Engineer: The target is an ATPase from Chitinophagaceae, or possibly one domain of it.

Target sequence: MKHNTQLKIALGVASVHTETSMWRYKAPKGEQGTQIDLLIDRQDLCINICEMKFSIDEFVISKSYATELENKLKVFRSNTGTRKTIFLTMVTTYGVKSIKNYPGLIQQEVKMDALFK

Starting minibinder: QKLRFSEDADPDSPEGQRAFRLFILMILDNPDMQERFRELKRELKGSSRAALFLRFFRRNREDFQEFYERFLQ

Folding the sequences together gives this model.
């Protein structure tokens, strides 16, 4: 049994074989590196790239953070060569504010309480 | 490097965000940590999710530090 069962249920992939990992990309000096703390590699030809953000309210995605996420996806695709479909997934305390404004960027979200049912 | 997050720190800080990522990853990796959080929720019924997370981090700081050293640094 995998310890991430509640997350897989929340994502609708409980019956799919998955492997979880981390991923790092070294950036040139003077820039922060790019990393993915939770990557869910699925046998159904999809990958969930999970971003975890704390907020005392619904999490607001700034323009600069949205650009950072887009760059992260580009770097990941470029460096891995994957042909799998990528679902950028937000894991947040209370959810993402106005998540409907990001349909081409954010594919799924999980609120913290979903992990403790 | 030592994990740093005091109870006076802004949880929206880079340190607070790192602690939250560790919290989520630890919960997903460890059923015992999941159960400890559920116990804390029962103990502090009525507390906000953010308050529960911060209290949980503080009570389990050594486990967070060990996890950080093992998986994220």
């Amino acid at each position: 049994m995998k310890h991430n069962t509640q997350l897989k249920i929340a994502l609708g992939v409980a019956s799919v074989h998955t492997e979880t990992s981390m991923w790092r990309y070294k950036a040139p000096k003077g820039e922060q590196g790019t990393q993915i703390d939770l990557l869910i590699d699925r046998q159904d030809l999809c990958i969930n790239i999970c971003e975890m953000k704390f907020s005392i309210d619904e999490f607001v995605i700034s323009k600069s953070y949205a650009t950072e996420l887009e760059n992260k996806l580009k770097v990941f695709r470029s460096n891995t060569g994957t042909r799998k479909t990528i679902f950028l997934t937000m894991v947040t305390t209370y959810g993402v504010k106005s998540i409907k404004n990001y349909p081409g960027l954010i594919q799924q979200e999980v609120k913290m309480d979903a992990l403790f049912k | 490097q030592k994990l740093r997050f005091s109870e006076d720190a802004d949880p929206d800080s880079p340190e607070g965000q790192r602690a939250f990522r560790l919290f989520i990853l630890m919960i997903l990796d460890n059923p015992d940590m999941q159960e400890r959080f559920r116990e804390l929720k029962r103990e502090l019924k009525g507390s906000s999710r953010a308050a529960l997370f911060l209290r949980f981090f503080r009570r389990n700081r050594e486990d967070f530090q060990e996890f950080y050293e093992r998986f994220l640094q």

Analyst: All structures and binding effects here are model predictions, not experimental findings.

Engineer: Can L54R, in the binder's third helix, be regarded as beneficial for engagement of the target?

Analyst: No, it is predicted to be detrimental. Binder Leu54 has no stable contact with the target, and arginine only grazes target Phe54. Placing a charge beside that hydrophobic ring may cost more than it returns.

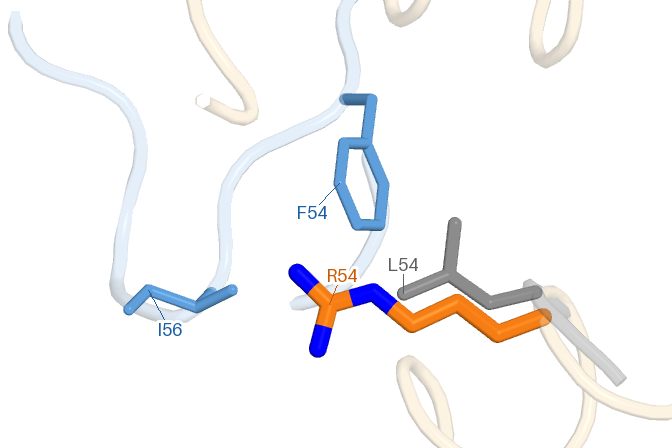
L54R near target Phe54 and Ile56, with the old side chain gray, the new one orange and target residues blue. Here and below, any dashes link polar atoms that lie close in one sampled model; a bond that most other predictions lack is treated as absent in the text.

Engineer: Tell me whether the F37K variant, changed in the second helix, gains or loses affinity.

Analyst: It loses a great deal of predicted affinity. Binder Phe37 rests against target Met112 and Phe116, whereas the lysine variant cannot be placed reliably on the target. A charged, flexible chain is probably a poor substitute for a ring on this greasy patch.

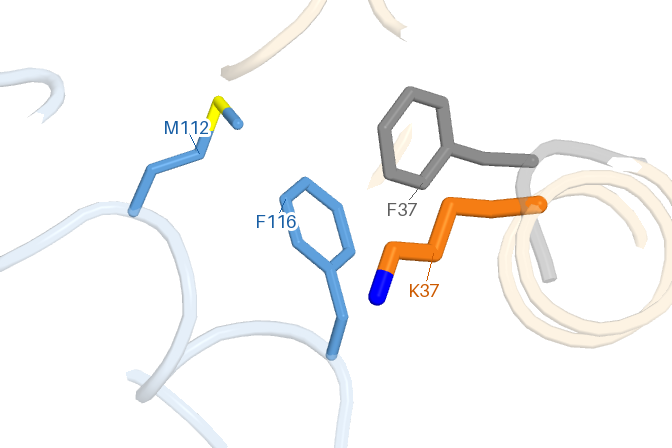
F37K with target Met112 and Phe116.

Engineer: Suppose someone swapped in F20I/F37K. Would that be an upgrade for binding?

Analyst: No, a large predicted downgrade, again without a trustworthy bound structure. Phe20, in the binder's first helix, normally touches target Met52, Lys53, Phe54, Thr92 and Met112. Since F37K does such damage alone, this step cannot tell us what isoleucine does.

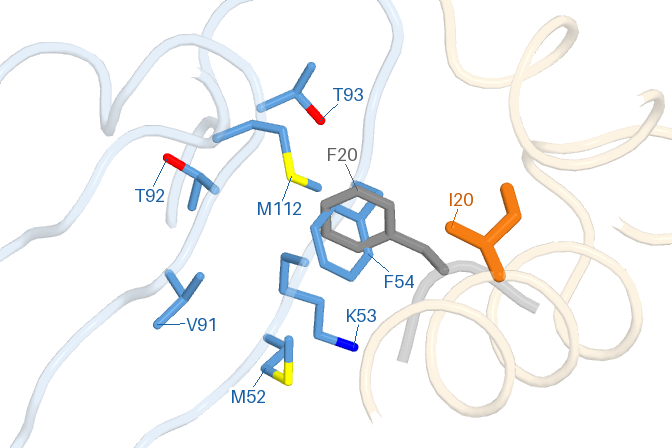
F20I, one change of the pair, with target Met52, Lys53, Phe54, Thr92 and Met112.

Engineer: Predict the direction in which P31H, in the second helix, shifts affinity.

Analyst: Neither direction; affinity is likely unchanged. Histidine leans on target His3 just as proline does. A salt bridge appears between binder Lys41 and target Asp113, with no evident net benefit. The starting design remains the running best.

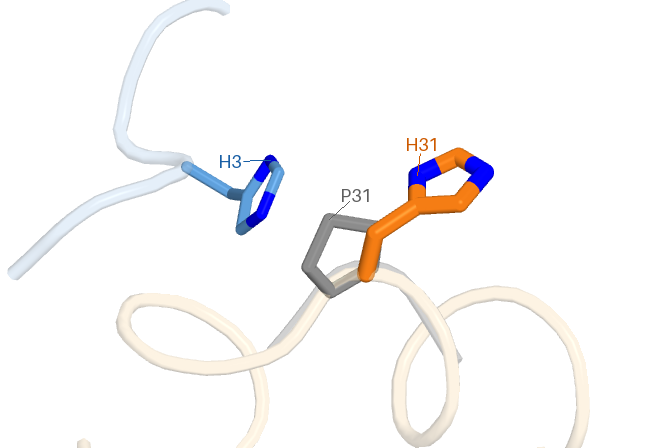
P31H beside target His3.

Engineer: How does Q17I/R49W look for binding?

Analyst: Poor; predicted binding deteriorates sharply. Gln17, in the binder's first helix, lies against target Phe54 and hydrogen-bonds to its backbone, while isoleucine loses touch. In the third helix, tryptophan trades Arg49's salt bridge with target Asp113 for a hydrogen bond and reaches target Phe116. Binder Ile24 also shifts from target Val91 and Leu115 toward Met112. Either change could be responsible.

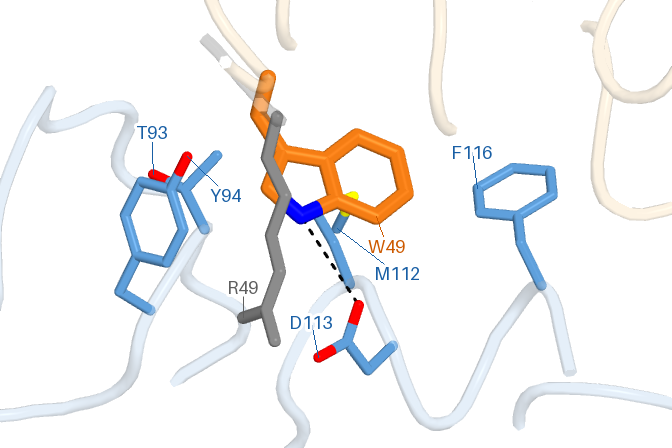
R49W, one change of the pair, with target Thr93, Tyr94, Met112, Asp113 and Phe116.

Engineer: Claim: the R49N variant is a better binder than the running best. Agree or disagree?

Analyst: Agree, it is predicted to bind better, and it becomes the running best. Asparagine keeps the backbone hydrogen bond to target Tyr94 and the packing against Tyr94 and Met112. It gives up the bond to target Thr93 and meets Asp113 with a hydrogen bond, while binder Lys41 takes over the salt bridge. Binder Ala50 gains contact with Tyr94, though Phe20 and Leu25 lose some packing. Arginine's own salt bridge appears dispensable.

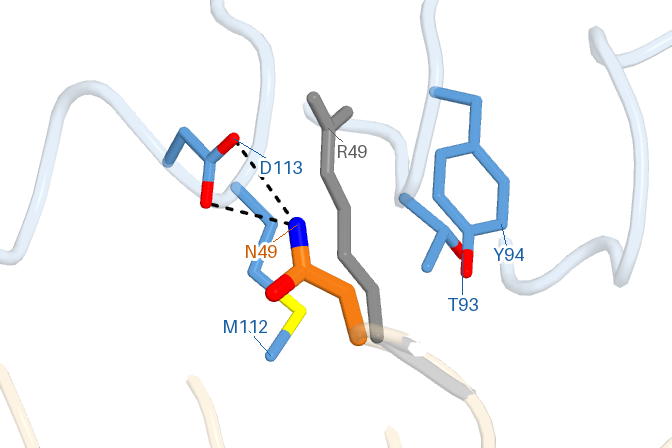
R49N with target Thr93, Tyr94, Met112 and Asp113.

Engineer: Can F20Y be regarded as beneficial for engaging the target?

Analyst: No, the prediction is that it is detrimental. Tyrosine still touches target Lys53 and Phe54 and reaches Met112, but it leaves Met52, and binder Ile24 leaves target Val91. The site may be closely fitted to phenylalanine, with little room for a hydroxyl.

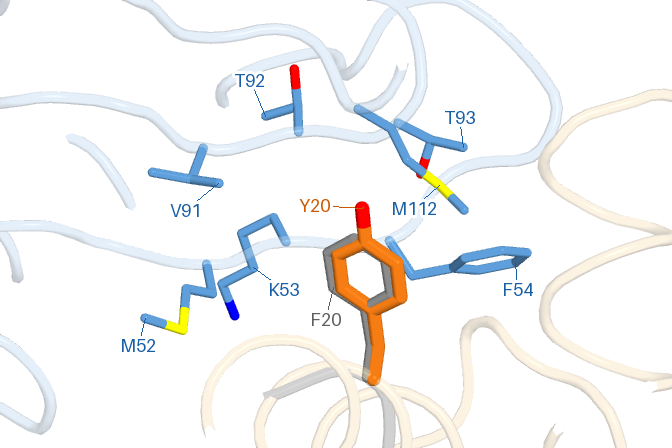
F20Y among target Met52, Lys53, Phe54, Val91 and Met112.

Engineer: Does the F71Q variant, changed near the end of the third helix, gain or lose affinity?

Analyst: It gains predicted affinity and is carried forward. The ring's contact with target Met22 gives way to a hydrogen bond from the binder's backbone to target Arg24, and binder Leu25 regains target Leu38. That bond doesn't use the glutamine side chain, so the benefit may come from how the helix end settles.

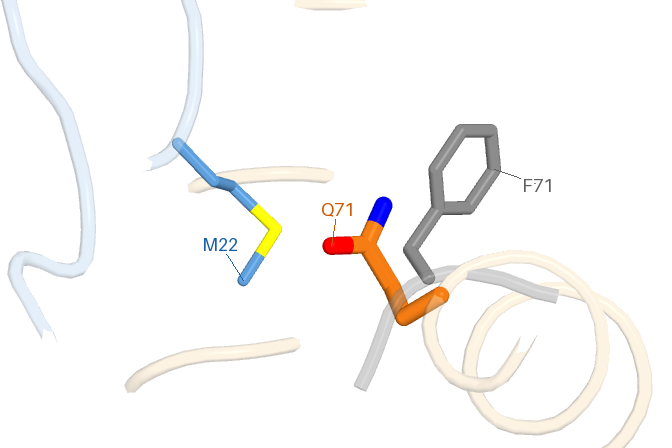
F71Q near target Met22.

Engineer: Suppose someone swapped in F23L, in the first helix. Would that be an upgrade?

Analyst: No, the model gives a severe downgrade. Binder Phe23 covers target Met112 and Phe116, and leucine holds neither. Binder Ile24 also loses target Val91 and Leu115, and binder Leu28 loses a backbone hydrogen bond with target His3. Being hydrophobic seems insufficient here without the ring's reach.

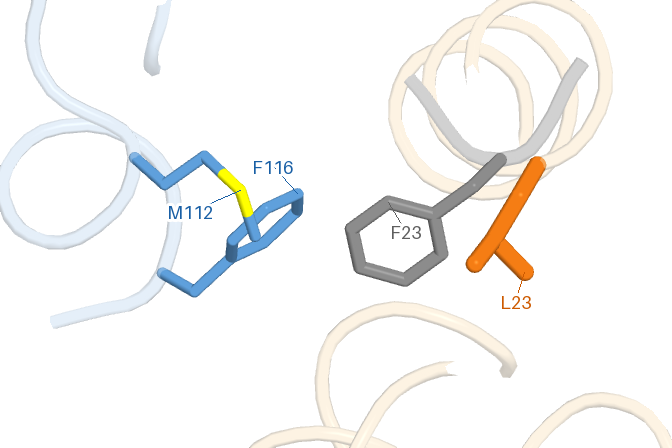
F23L with target Met112 and Phe116.

Engineer: Predict which way F20L shifts affinity.

Analyst: Downward; affinity likely drops steeply. Binder Phe20 sits against target Met52, Lys53 and Phe54, but with leucine the model finds no dependable binding arrangement. Together with the tyrosine result, this suggests a need for a flat, wholly nonpolar ring.

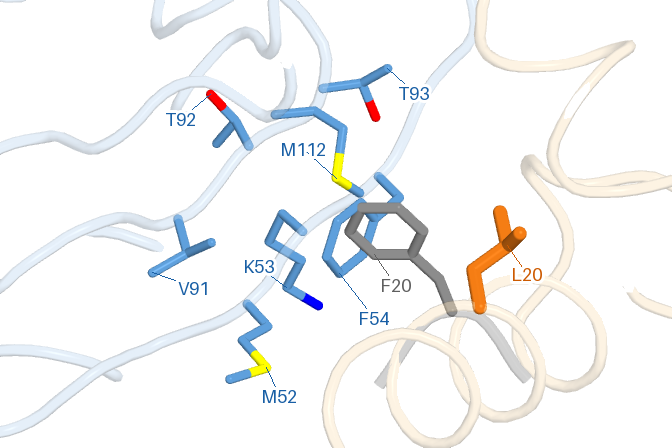
F20L among target Met52, Lys53, Phe54 and their neighbors.

Engineer: How does N49F look for binding?

Analyst: Poor; computed binding deteriorates badly. Phenylalanine adds contact with target Thr93 and Phe116 but cannot hydrogen-bond to Asp113. Binder Phe23 loses target Met112, and binder Ile24 loses target Val91 and Leu115, as it does in the tryptophan variant. In this design the ring may gain its contacts by unseating the first helix.

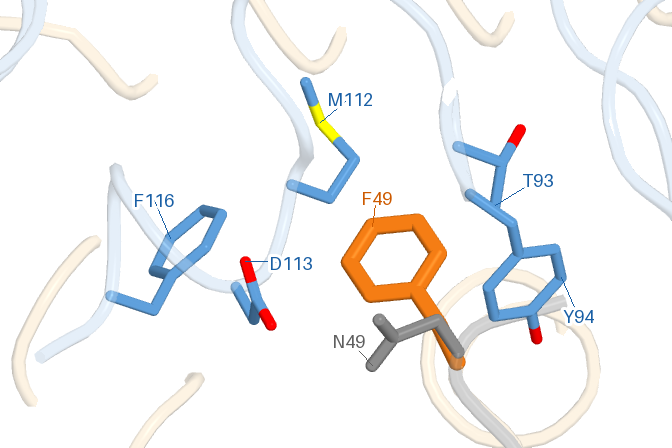
N49F with target Thr93, Tyr94, Met112, Asp113 and Phe116.

Engineer: Claim: the L28Y/N49D variant binds better than the running best. Agree or disagree?

Analyst: Agree, it is modelled to bind better, and both changes are kept. In the binder's first helix, Tyr28 retains target Leu7, gives up His3 and Asn4, and gains packing against Leu38 and a hydrogen bond to Thr20. Tyrosine suits such a mixed surface. Binder Asp49 keeps target Tyr94 and Met112 but puts a negative charge near Asp113, whose salt bridge with binder Lys41 disappears. Binder Gln34, Arg38 and Ala50 gain contacts too. Tyrosine's chemistry looks more favorable, but neither change is isolated.

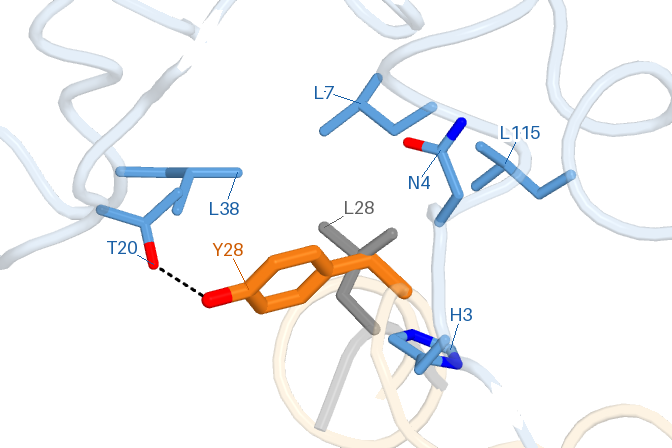
L28Y, one change of the pair, with target His3, Asn4, Leu7, Thr20 and Leu38.

Engineer: Can R21F, in the first helix, be regarded as beneficial?

Analyst: No, it is expected to be highly detrimental. Binder Arg21 forms a salt bridge with target Asp37 and lies along Met52. Phenylalanine touches both, plus target Met22, but probably leaves the acid covered without a partner. Binder Tyr28 also loses its hydrogen bond to target Thr20.

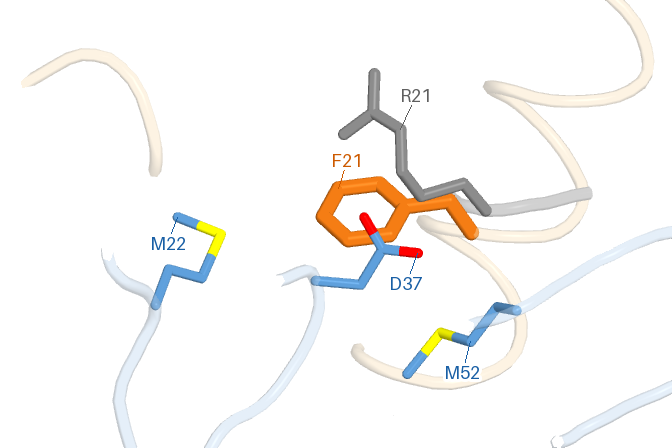
R21F with target Met22, Asp37 and Met52.

Engineer: Tell me whether K41R, in the second helix, gains or loses affinity.

Analyst: Neither; predicted affinity is about unchanged, so lysine stays. Binder Lys41 now has no persistent partner on the target. Arginine reaches the backbone of target Phe116 with a hydrogen bond, while binder Phe53 loses target Met112, and the two effects may cancel.

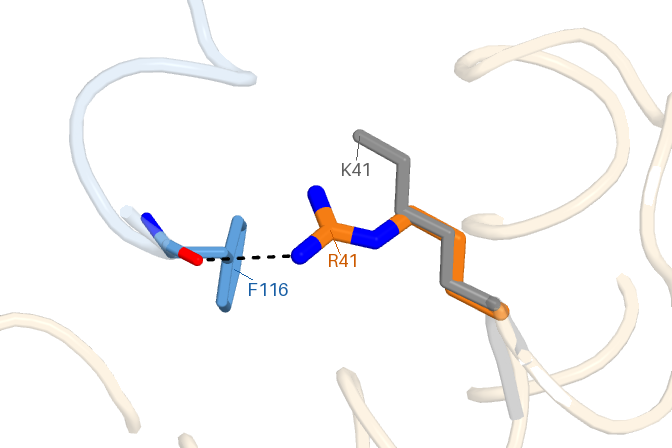
K41R near target Phe116.

Engineer: Suppose someone swapped in D29N, in the loop after the first helix. An upgrade?

Analyst: No, a predicted downgrade. Binder Asp29 only brushes target Thr5, and asparagine settles against it. However, binder Tyr28 loses its hydrogen bond to target Thr20, while binder Ile24 and Gln34 lose target Leu115 and Phe116, respectively. The closer loop contact may pull its neighbors out of place.

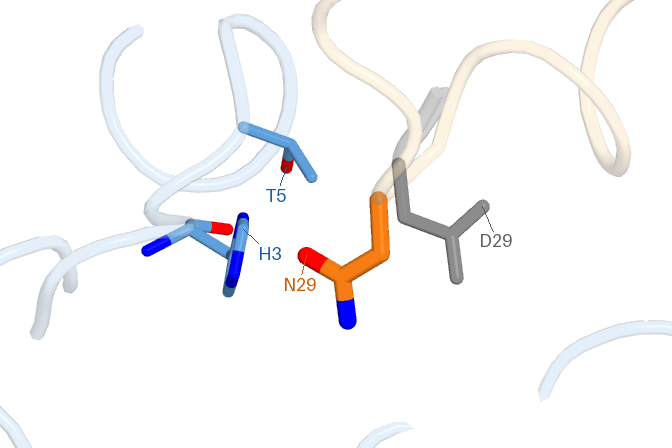
D29N near target His3 and Thr5.

Engineer: Predict the direction in which I27T, in the first helix, shifts affinity.

Analyst: Upward; affinity likely rises, making this the running best. Binder Ile27 touches target Leu115 and Phe116, and threonine keeps only Phe116. Binder Gln34 gains a hydrogen bond to the Leu115 backbone, perhaps because the smaller side chain makes room. That apparently outweighs some lost packing by binder Arg38 and Ala50.

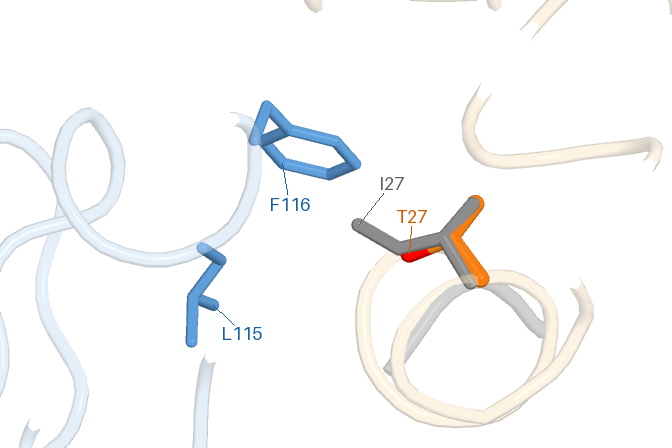
I27T with target Leu115 and Phe116.

Engineer: How does D49Y look for binding?

Analyst: Unremarkable, with predicted binding about unchanged, so aspartate stays. Tyrosine keeps target Tyr94 and Met112 and rests against Asp113 without the charge repulsion. Elsewhere gains and losses are mixed: binder Ile24 loses target Leu115, and binder Lys41 replaces Arg38 on the backbone of target Phe116. So a ring can be tolerated at 49. The surrounding design now differs, and the contacts don't settle why tyrosine is tolerated when phenylalanine is not.

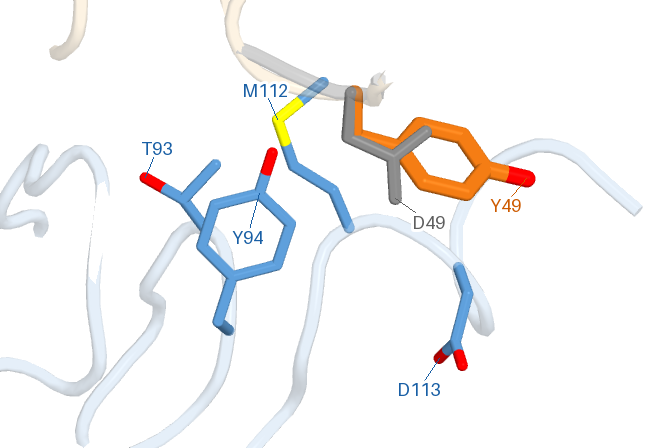
D49Y with target Thr93, Tyr94, Met112 and Asp113.

Engineer: Claim: the L25S variant, changed in the first helix, beats the running best. Agree or disagree?

Analyst: Disagree; it's predicted to be about equal, and leucine stays. Binder Leu25 contacts target Asp37, Leu38 and Met52, whereas serine merely skims Asp37 and Met52. Binder Arg21 and Tyr28 add packing against target Asp37 and Thr20, which may compensate.

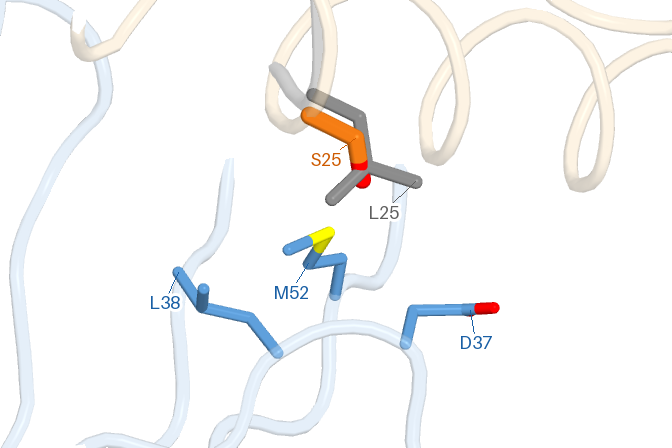
L25S with target Asp37, Leu38 and Met52.

Engineer: Which design comes out best overall?

Analyst: The one carrying I27T/L28Y/R49D/F71Q relative to the start. It is predicted to bind far better, with a confidently modelled interface.

Its sequence is: QKLRFSEDADPDSPEGQRAFRLFILMTYDNPDMQERFRELKRELKGSSDAALFLRFFRRNREDFQEFYERQLQ

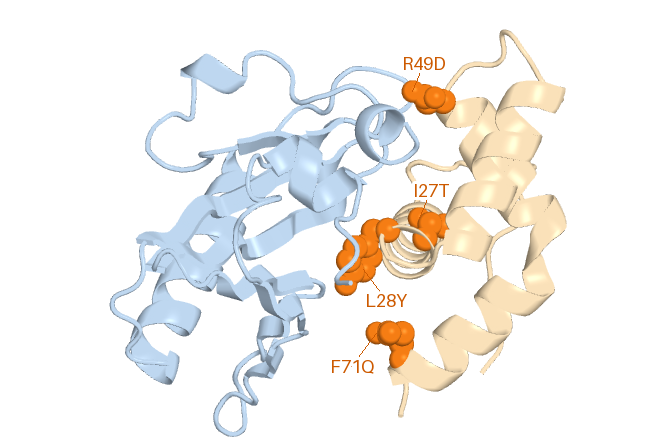
The whole final complex, with the target pale blue, the binder pale orange and side chains that differ from the start as orange spheres.

Engineer: What does this target want from a binder?

Analyst: The predictions favor an aromatic core: binder Phe20 against target Met52, Lys53 and Phe54, and binder Phe23 and Phe37 against target Met112 and Phe116. Binder Ile24 should stay seated on target Val91 and Leu115, since several predicted losses coincide with its displacement.

Around that core, they favor binder Arg21 paired with target Asp37, a small threonine at 27, glutamine at 71 and aspartate at 29. The best design also hydrogen-bonds to the target through binder Gln17, Tyr28, Gln34 and Arg38, though none is changed alone. At binder position 49, asparagine beats arginine, aspartate is kept alongside Tyr28, and tyrosine matches aspartate. Positions 25, 31 and 41 tolerate the alternatives tried.

In the binder, they argue against leucine at 20 or 23, tyrosine at 20, lysine at 37, arginine at 54, and phenylalanine at 21 or 49. Extra contact at one position is a poor trade when it costs a charge pair or unsettles the core.